Interviewer: How does a nanobody grip a surface where exposed hydrophobic side chains lie among charges and open backbone groups? That is the problem at this site on a cytochrome c from Cytophagaceae.

The target sequence is: MKTISKFIMTVALGVAAFGFEAKAEDFPADIKPLMQKYTCFACHKVDARLVGPAYKDVAKKKYSVDKIVALIAKPQPSNWPGYPPMAPMTNVPKEDAVKLAKYIISLK

The starting nanobody is: QVQLQESGGGLVQPGGSLRLSCAASGDFSSSDIVGWYRQAPGHQRELVAVKPDERYIKYTESVKGRFTISRDNARKMVYLQMNSLKPEDTAVYYCNALRLLPGSSRSDAVNYWGQGTQVTVSS

Here is the predicted structure of the unmutated complex.
Amino acid sequence: MKTISKFIMTVALGVAAFGFEAKAEDFPADIKPLMQKYTCFACHKVDARLVGPAYKDVAKKKYSVDKIVALIAKPQPSNWPGYPPMAPMTNVPKEDAVKLAKYIISLK
Amino acid sequence: QVQLQESGGGLVQPGGSLRLSCAASGDFSSSDIVGWYRQAPGHQRELVAVKPDERYIKYTESVKGRFTISRDNARKMVYLQMNSLKPEDTAVYYCNALRLLPGSSRSDAVNYWGQGTQVTVSS
Repeated sequence: MKTISKFIMTVALGVAAFGFEAKAEDFPADIKPLMQKYTCFACHKVDARLVGPAYKDVAKKKYSVDKIVALIAKPQPSNWPGYPPMAPMTNVPKEDAVKLAKYIISLK
Repeated sequence: QVQLQESGGGLVQPGGSLRLSCAASGDFSSSDIVGWYRQAPGHQRELVAVKPDERYIKYTESVKGRFTISRDNARKMVYLQMNSLKPEDTAVYYCNALRLLPGSSRSDAVNYWGQGTQVTVSS
């Protein structure tokens, strides 16, 4: 009986498609790896504040793609009063930054 | 309310190490997000490290591999181990705790800041 309980817990963890927060933050296939590679999830969520603003709130600013690319490399903390400053992301190549910016702008 | 007090700063030679400590008091919670920031003269305060939970840590690129943030919830302590220090690391270092407020507002949070501790790396 103890083995069955552990097996059930293991199966639930092993499903990886844990249903609790599959709230469909299913990122496009080319976006999720970039968000992971550059550790964006440490400070951002799509629809809620974490350390930094929700990406939907960034989208509401209606920045251009070029503006967000620039802000990734050189953040302007004055744009977000009450948030701690974001680290400059100088390690993000322009082509990756453009993909991220287009994704962020598409959020509603 | 949370109060934060940094210690462990000082003067160190290049290549040296320091360990900064941040003692939290008040209703500091294991769910508060902890981080370290620094400010050099003539510069804006910048992120050094932030630890939103047990899974994630973000470092600014210039300290990655040299600095390690950690916390001890039982002792209400936050640490920054700084190795291979460079003159460019000279700054006042600030401990931060960020409390996300419950409720429907996704923009509500409180930042708690320490008074800062000076780190000087001689050139």

Designer: It has to cover the greasy patches while finding partners for the polar groups. All structures and binding effects here come from computation, not measurement. Numbering runs sequentially along each chain, with no antibody scheme, and each design is compared with the parent sequence, the best so far.

Interviewer: What does threonine in place of the binder's Ser107, in CDR3, do to binding?

Designer: Nothing appreciable is predicted, so the parent sequence stays. Both residues hydrogen-bond to the target's Arg49 through their own backbone, which may explain why an extra methyl group matters little.

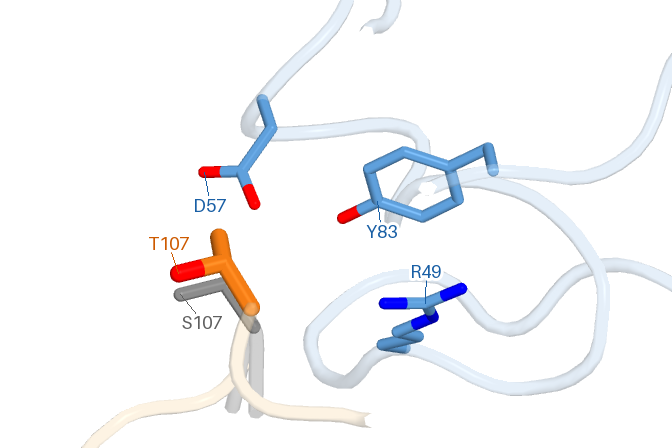
Threonine in place of Ser107 near target Arg49, Asp57 and Tyr83, with the old side chain gray, the new one orange and target residues blue. Each close-up shows one of several predicted models, with close polar atoms joined by dashes; the discussion ignores those that don't recur across predictions.

Interviewer: What about arginine in place of Asn111, also in CDR3?

Designer: Decline, as modelled. Asparagine hydrogen-bonds to the backbone of target Gly82, whereas the arginine design has no reliable placement. A long, positive side chain may be unwelcome near the target's Arg49.

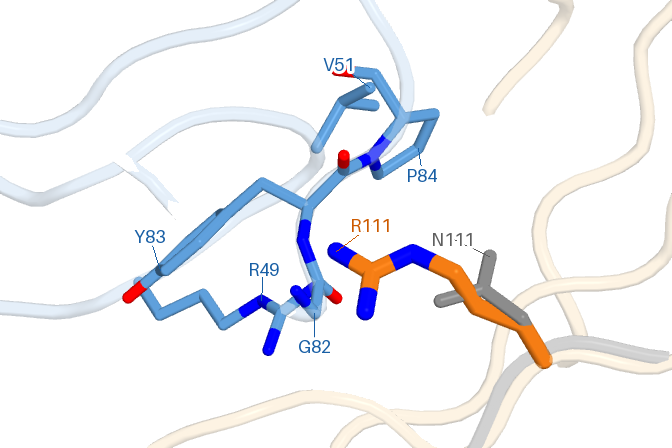
Arginine in place of Asn111, overlaid on the earlier pose near target Arg49, Gly82 and Pro84.

Interviewer: With phenylalanine in place of Lys58 in CDR2 and glutamine in place of Leu100 in CDR3, is binding tightened or loosened?

Designer: Tightened, by the look of the prediction, and this becomes the parent sequence. Lysine hydrogen-bonds to the target's Thr39 and Tyr38 backbone and touches Cys43 and Met89; phenylalanine instead lies against Thr39, Ala87 and Met89. Glutamine trades leucine's contact with target Leu50 for a hydrogen bond to the Arg49 backbone. The binder's Trp113 also reaches target Pro84, while its Ser107 and Asn111 lose their hydrogen bonds. Neither edit can take the credit alone.

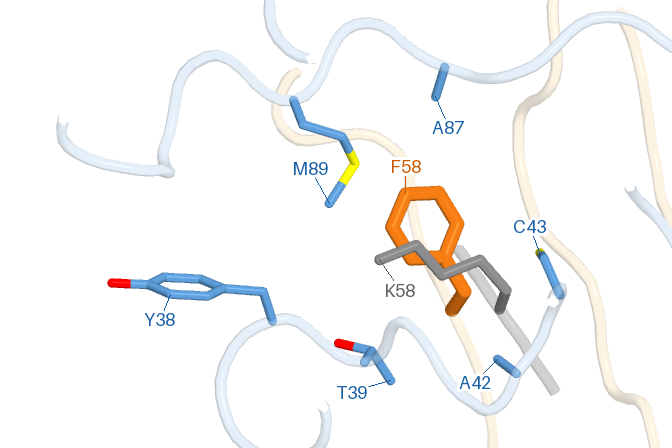
Phenylalanine in place of Lys58 near target Tyr38, Thr39, Ala87 and Met89.

Interviewer: What follows from asparagine in place of the new Phe58?

Designer: Predicted binding weakens. The ring covers target Thr39, Ala87 and Met89, and with asparagine the binding arrangement becomes uncertain. A small amide probably covers this largely nonpolar patch poorly.

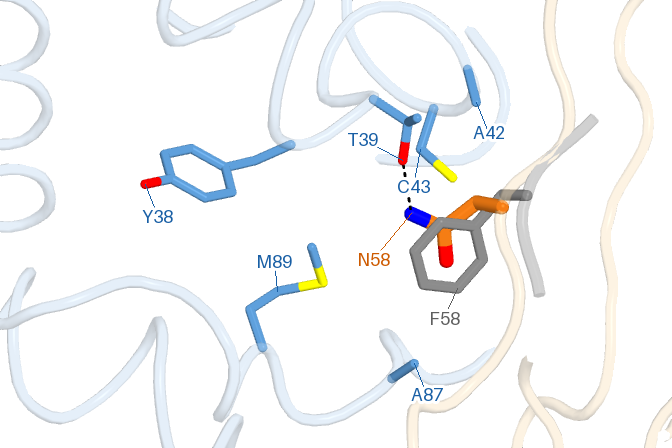
Asparagine in place of Phe58 near target Thr39, Ala87 and Met89.

Interviewer: A verdict on leucine in place of Ile33, in CDR1?

Designer: Decline, the prediction says. Isoleucine rests on target Leu50 and Val51, but the leucine design finds no convincing fit. The two are equally large, so the position of the branch presumably matters.

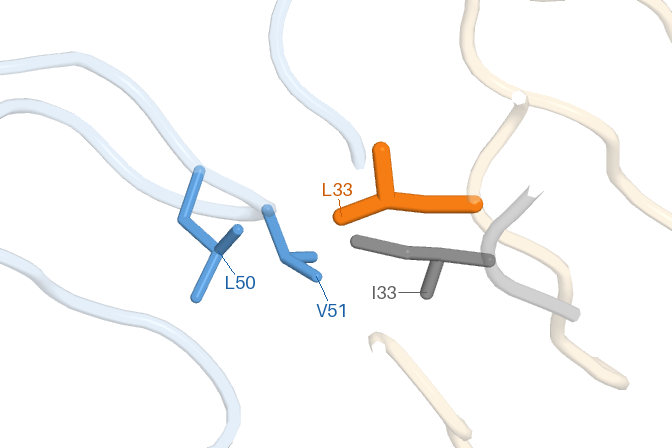
Leucine in place of Ile33 beside target Leu50 and Val51.

Interviewer: Do phenylalanine in place of Pro52, in CDR2, and glycine in place of Ser107 tighten or loosen binding?

Designer: They loosen it greatly in the model. Proline sits against target Ala42, and serine only grazes Arg49 and Tyr83; with both replaced, no dependable complex emerges. The ring might crowd the site or glycine might slacken CDR3, but these effects cannot be separated.

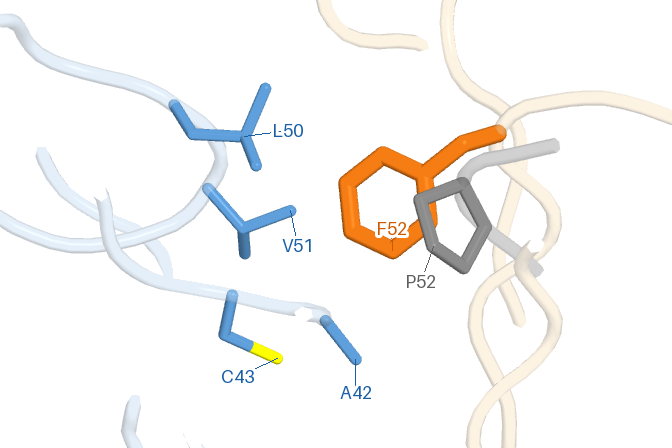
Phenylalanine in place of Pro52 near target Ala42, Cys43, Leu50 and Val51.

Interviewer: And the consequence of leucine in place of Pro52, alone?

Designer: Binding is expected to be much weaker. Where proline meets target Ala42, leucine leaves the placement in doubt. Changing this position alone can upset the interface, perhaps because a branched hydrocarbon fits badly here.

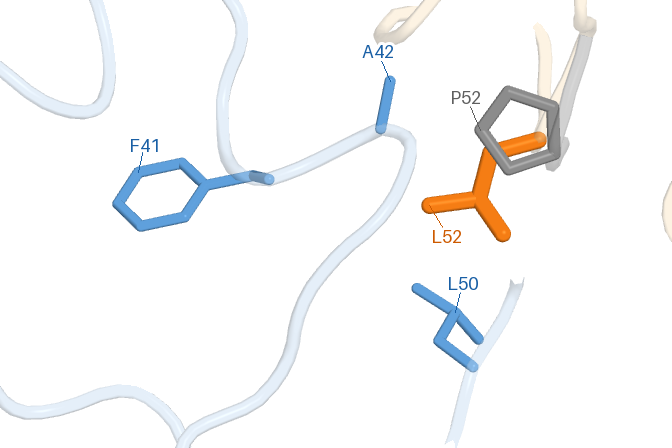
Leucine in place of Pro52 near target Phe41, Ala42 and Leu50.

Interviewer: How would you sum up the effect of glutamine in place of Ser107 with aspartate in place of Asn111?

Designer: None to speak of, as computed. Glutamine, like serine, merely brushes the target. Aspartate turns asparagine's glancing contacts into a salt bridge with target Arg49 and packing against Pro84. An exposed ion pair may barely repay the water it displaces, or the edits may offset each other. The parent sequence stays.

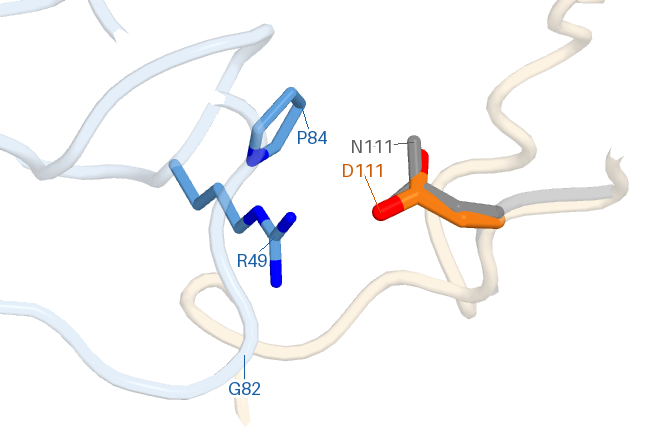
Aspartate in place of Asn111 near target Arg49, Gly82 and Pro84.

Interviewer: Is binding tighter or looser with tryptophan in place of Asp108, in CDR3?

Designer: Looser, going by the model. Aspartate just skims target Arg49, and tryptophan makes no lasting contact. Losing a negative charge near that arginine could matter, but the contacts offer little explanation.

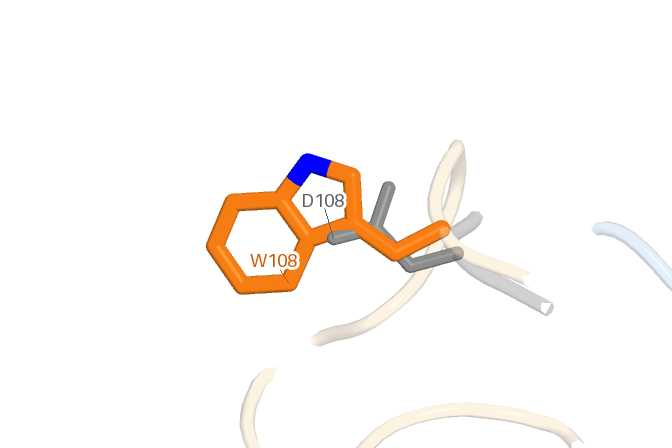
Tryptophan in place of Asp108, with no target residue close enough to draw.

Interviewer: What does arginine in place of Pro52 do to binding?

Designer: It is predicted to become much stronger, and this is the new parent sequence. Proline touches only target Ala42. Arginine keeps that contact, adds Leu50 and hydrogen-bonds to the Phe41 backbone, despite the like charge of target Lys45 nearby. The binder's Val50 gains target Cys43, while its Ile33 loses Val51. A slender chain with a hydrogen-donating tip seems to satisfy both the nonpolar surface and the backbone carbonyl.

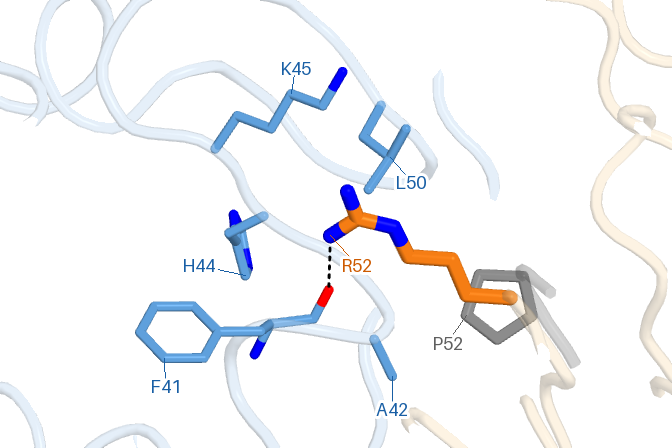
Arginine in place of Pro52 near target Phe41, Ala42, Lys45 and Leu50.

Interviewer: Your verdict on tyrosine in place of Phe58?

Designer: Decline, by prediction. Both rings contact target Thr39, Ala87 and Met89. The binder's Asp108 gains a salt bridge to target Arg49, while its Arg106 leaves Ala48. These contacts don't settle the cause, though the added hydroxyl shows no hydrogen-bond partner on the target.

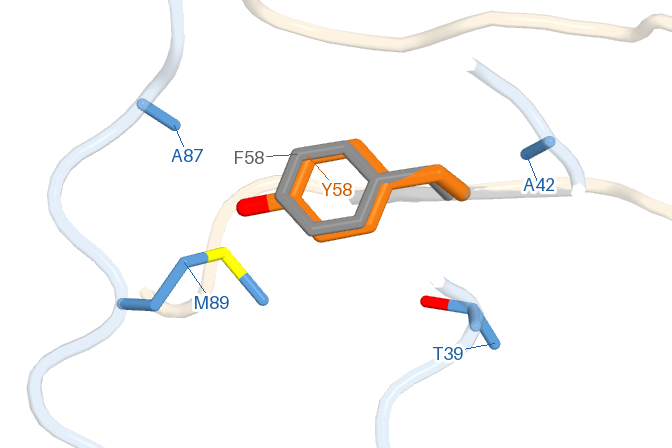
Tyrosine in place of Phe58 near target Thr39, Ala87 and Met89.

Interviewer: With arginine in place of Tyr56, in CDR2, does binding tighten or loosen?

Designer: It tightens in the model, and the edit joins the parent sequence. Arginine lies against target Phe41 and Ala42, just as tyrosine does. Elsewhere, the binder's Leu98 gains target Val51 and its Gln100 hydrogen-bonds to Lys45, while its Phe58 loses Thr39. The benefit may come from this resettling, or from a positive group beside an aromatic ring.

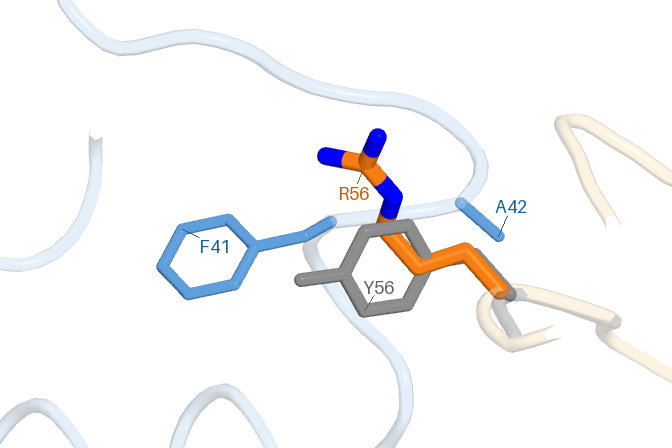
Arginine in place of Tyr56 beside target Phe41 and Ala42.

Interviewer: What happens with proline back in place of Arg52?

Designer: Computed binding becomes much weaker. Proline keeps only target Ala42, giving up Leu50 and the Phe41 backbone bond. The binder's Arg56 takes over that bond but loses its own packing, and its Val50 loses target Cys43. Although binder Ile33 regains target Val51, the rearrangement apparently cannot replace Arg52.

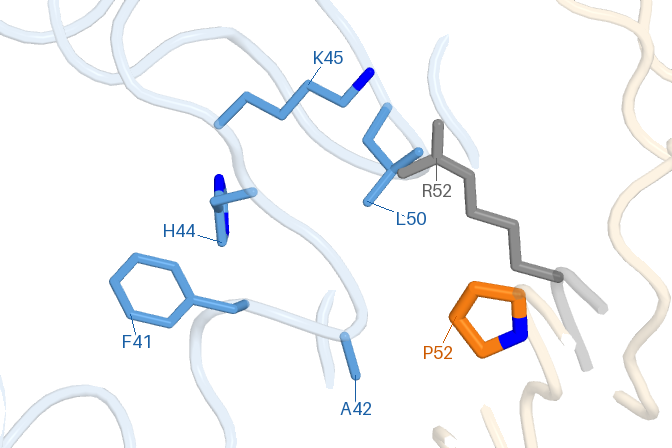
Proline in place of Arg52 near target Phe41, Ala42 and Leu50.

Interviewer: The effect of lysine in place of Arg106, in CDR3?

Designer: None, or nearly none, is predicted, and arginine stays. It pairs backbone to backbone with target Arg49, leans on Lys56 and forms a salt bridge with Asp57, while lysine holds no steady contact. Repulsion from the target's nearby Lys60 may offset what arginine offers.

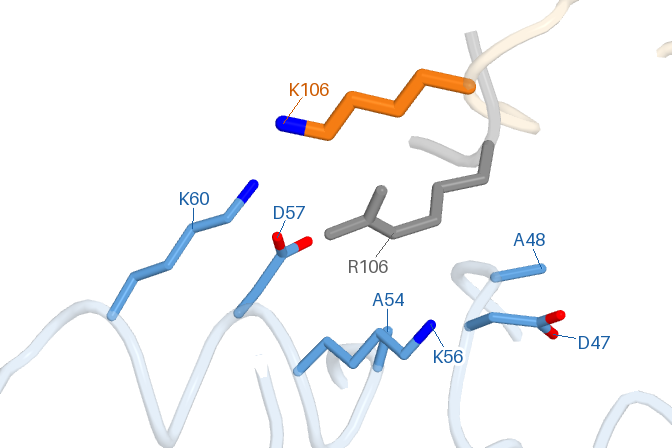
Lysine in place of Arg106 near target Lys56, Asp57 and Lys60.

Interviewer: Tightened or loosened by tryptophan in place of Leu98, in CDR3?

Designer: Greatly loosened, by the look of the model. Tryptophan keeps leucine's contacts with target Leu50 and Val51 and adds a hydrogen bond to the Leu50 backbone. Binder Ile33 and Phe58 regain target Val51 and Thr39. However, binder Gln100 loses target Lys45, and binder Arg106 loses Lys56 and Asp57. The bulky ring may displace the rest of CDR3.

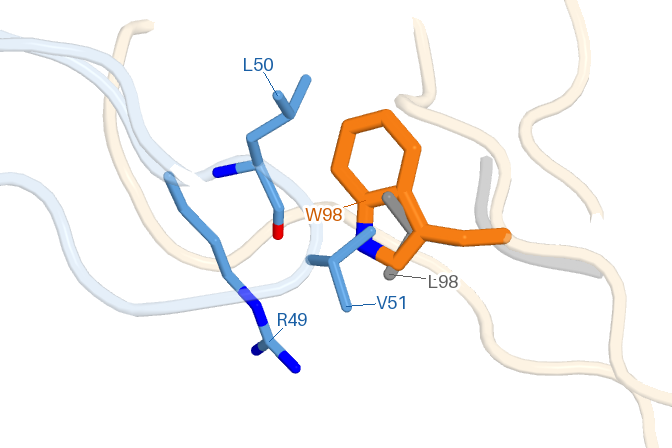
Tryptophan in place of Leu98 near target Arg49, Leu50 and Val51.

Interviewer: What consequence does histidine in place of Phe58 have?

Designer: Predicted binding is about unchanged, so phenylalanine stays. Histidine keeps target Met89, gives up Ala87, and both touches and hydrogen-bonds to Thr39; the binder's Arg106 slips off target Lys56. Given the asparagine and tyrosine designs, a ring no longer than phenylalanine's seems to suit this spot.

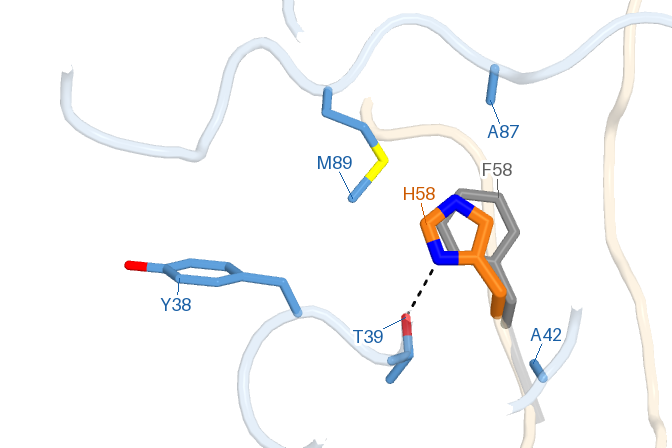
Histidine in place of Phe58 near target Thr39, Ala87 and Met89.

Interviewer: A verdict on the effect of isoleucine in place of the binder's Val50, in CDR2?

Designer: None, roughly, as modelled, and valine stays. Valine touches target Cys43, and isoleucine adds Ala42 and Val51, while binder Arg106 again loses target Lys56. There appears to be room for an extra carbon, but little net reward.

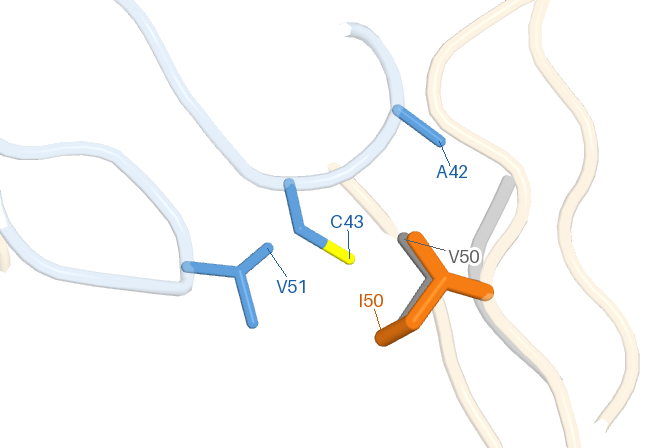
Isoleucine in place of binder Val50 near target Ala42, Cys43 and Val51.

Interviewer: Does isoleucine in place of Arg52 tighten or loosen binding?

Designer: It loosens it sharply, the prediction suggests. Isoleucine retains target Ala42 but loses Leu50 and cannot donate arginine's hydrogen bond to Phe41. The binder's Val50 and Leu98 lose their packing too, so Arg52 may help seat the surrounding residues.

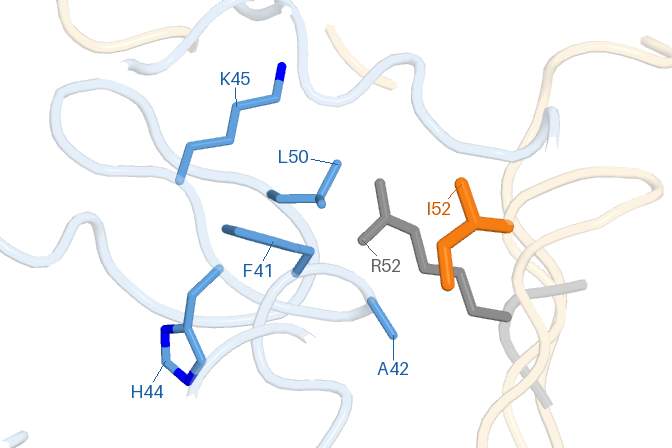
Isoleucine in place of Arg52 near target Phe41, Ala42 and Leu50.

Interviewer: What does tryptophan in place of Arg52 do?

Designer: Binding is predicted to become much weaker. Arginine's hold on target Phe41, Ala42 and Leu50 gives way to a complex with no trustworthy arrangement. Tryptophan can donate a hydrogen bond, but its rigid rings probably cannot follow arginine's path.

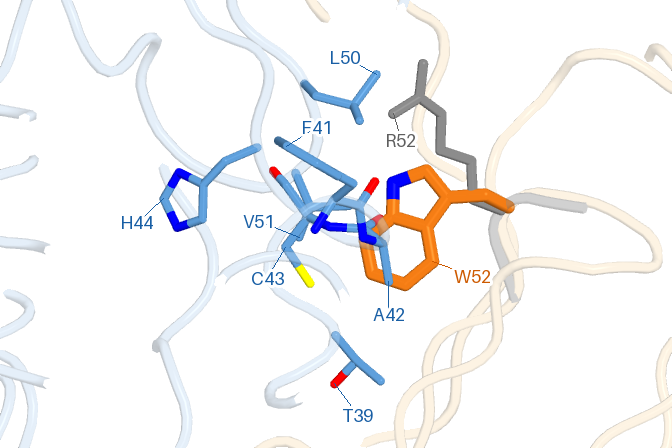
Tryptophan in place of Arg52, overlaid on the earlier pose near target Phe41, Ala42 and Leu50.

Interviewer: Which design comes out best overall?

Designer: The one carrying Arg52, Arg56, Phe58 and Gln100. It is predicted to bind far better than the starting nanobody, with a confidently modelled interface.

Its sequence is: QVQLQESGGGLVQPGGSLRLSCAASGDFSSSDIVGWYRQAPGHQRELVAVKRDERRIFYTESVKGRFTISRDNARKMVYLQMNSLKPEDTAVYYCNALRQLPGSSRSDAVNYWGQGTQVTVSS

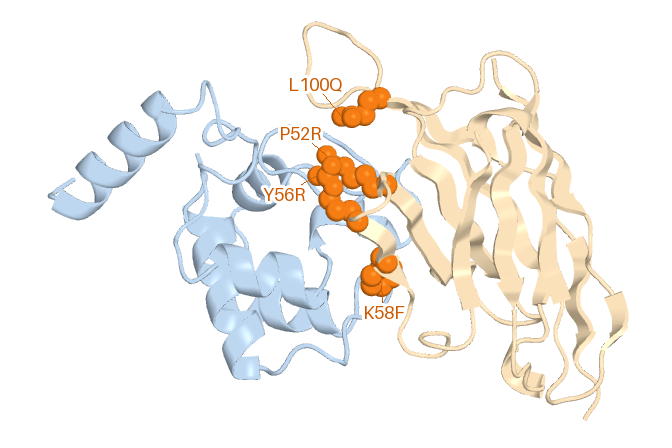
The whole final complex, with the target pale blue, the binder pale orange and side chains that differ from the start as orange spheres.

Interviewer: So what does this target want from a binder?

Designer: Above all, the predictions favor arginine at binder position 52, lying across target Ala42 and Leu50 and bonding to the Phe41 backbone. They favor arginine over tyrosine at 56, against Phe41, and phenylalanine or histidine at 58, beside Met89. Around target Cys43, Leu50 and Val51, they favor modest aliphatic side chains on the binder: isoleucine at 33, valine or isoleucine at 50, and leucine at 98. Binder Gln100 bonds to target Lys45 and the Arg49 backbone, though its contribution is never isolated.

The framework adds contacts that no edit tests: binder Tyr37 and Trp113 on target Pro84, Leu47 on Ala87, and Glu61 on Asn91. Binder positions 106 and 107 look tolerant of conservative edits.

The predictions argue against proline, branched or aromatic residues at 52, asparagine or tyrosine at 58, leucine at 33, tryptophan at 98 or 108, and arginine at 111. An added contact is no guarantee of a gain, particularly when neighbouring contacts are lost with it.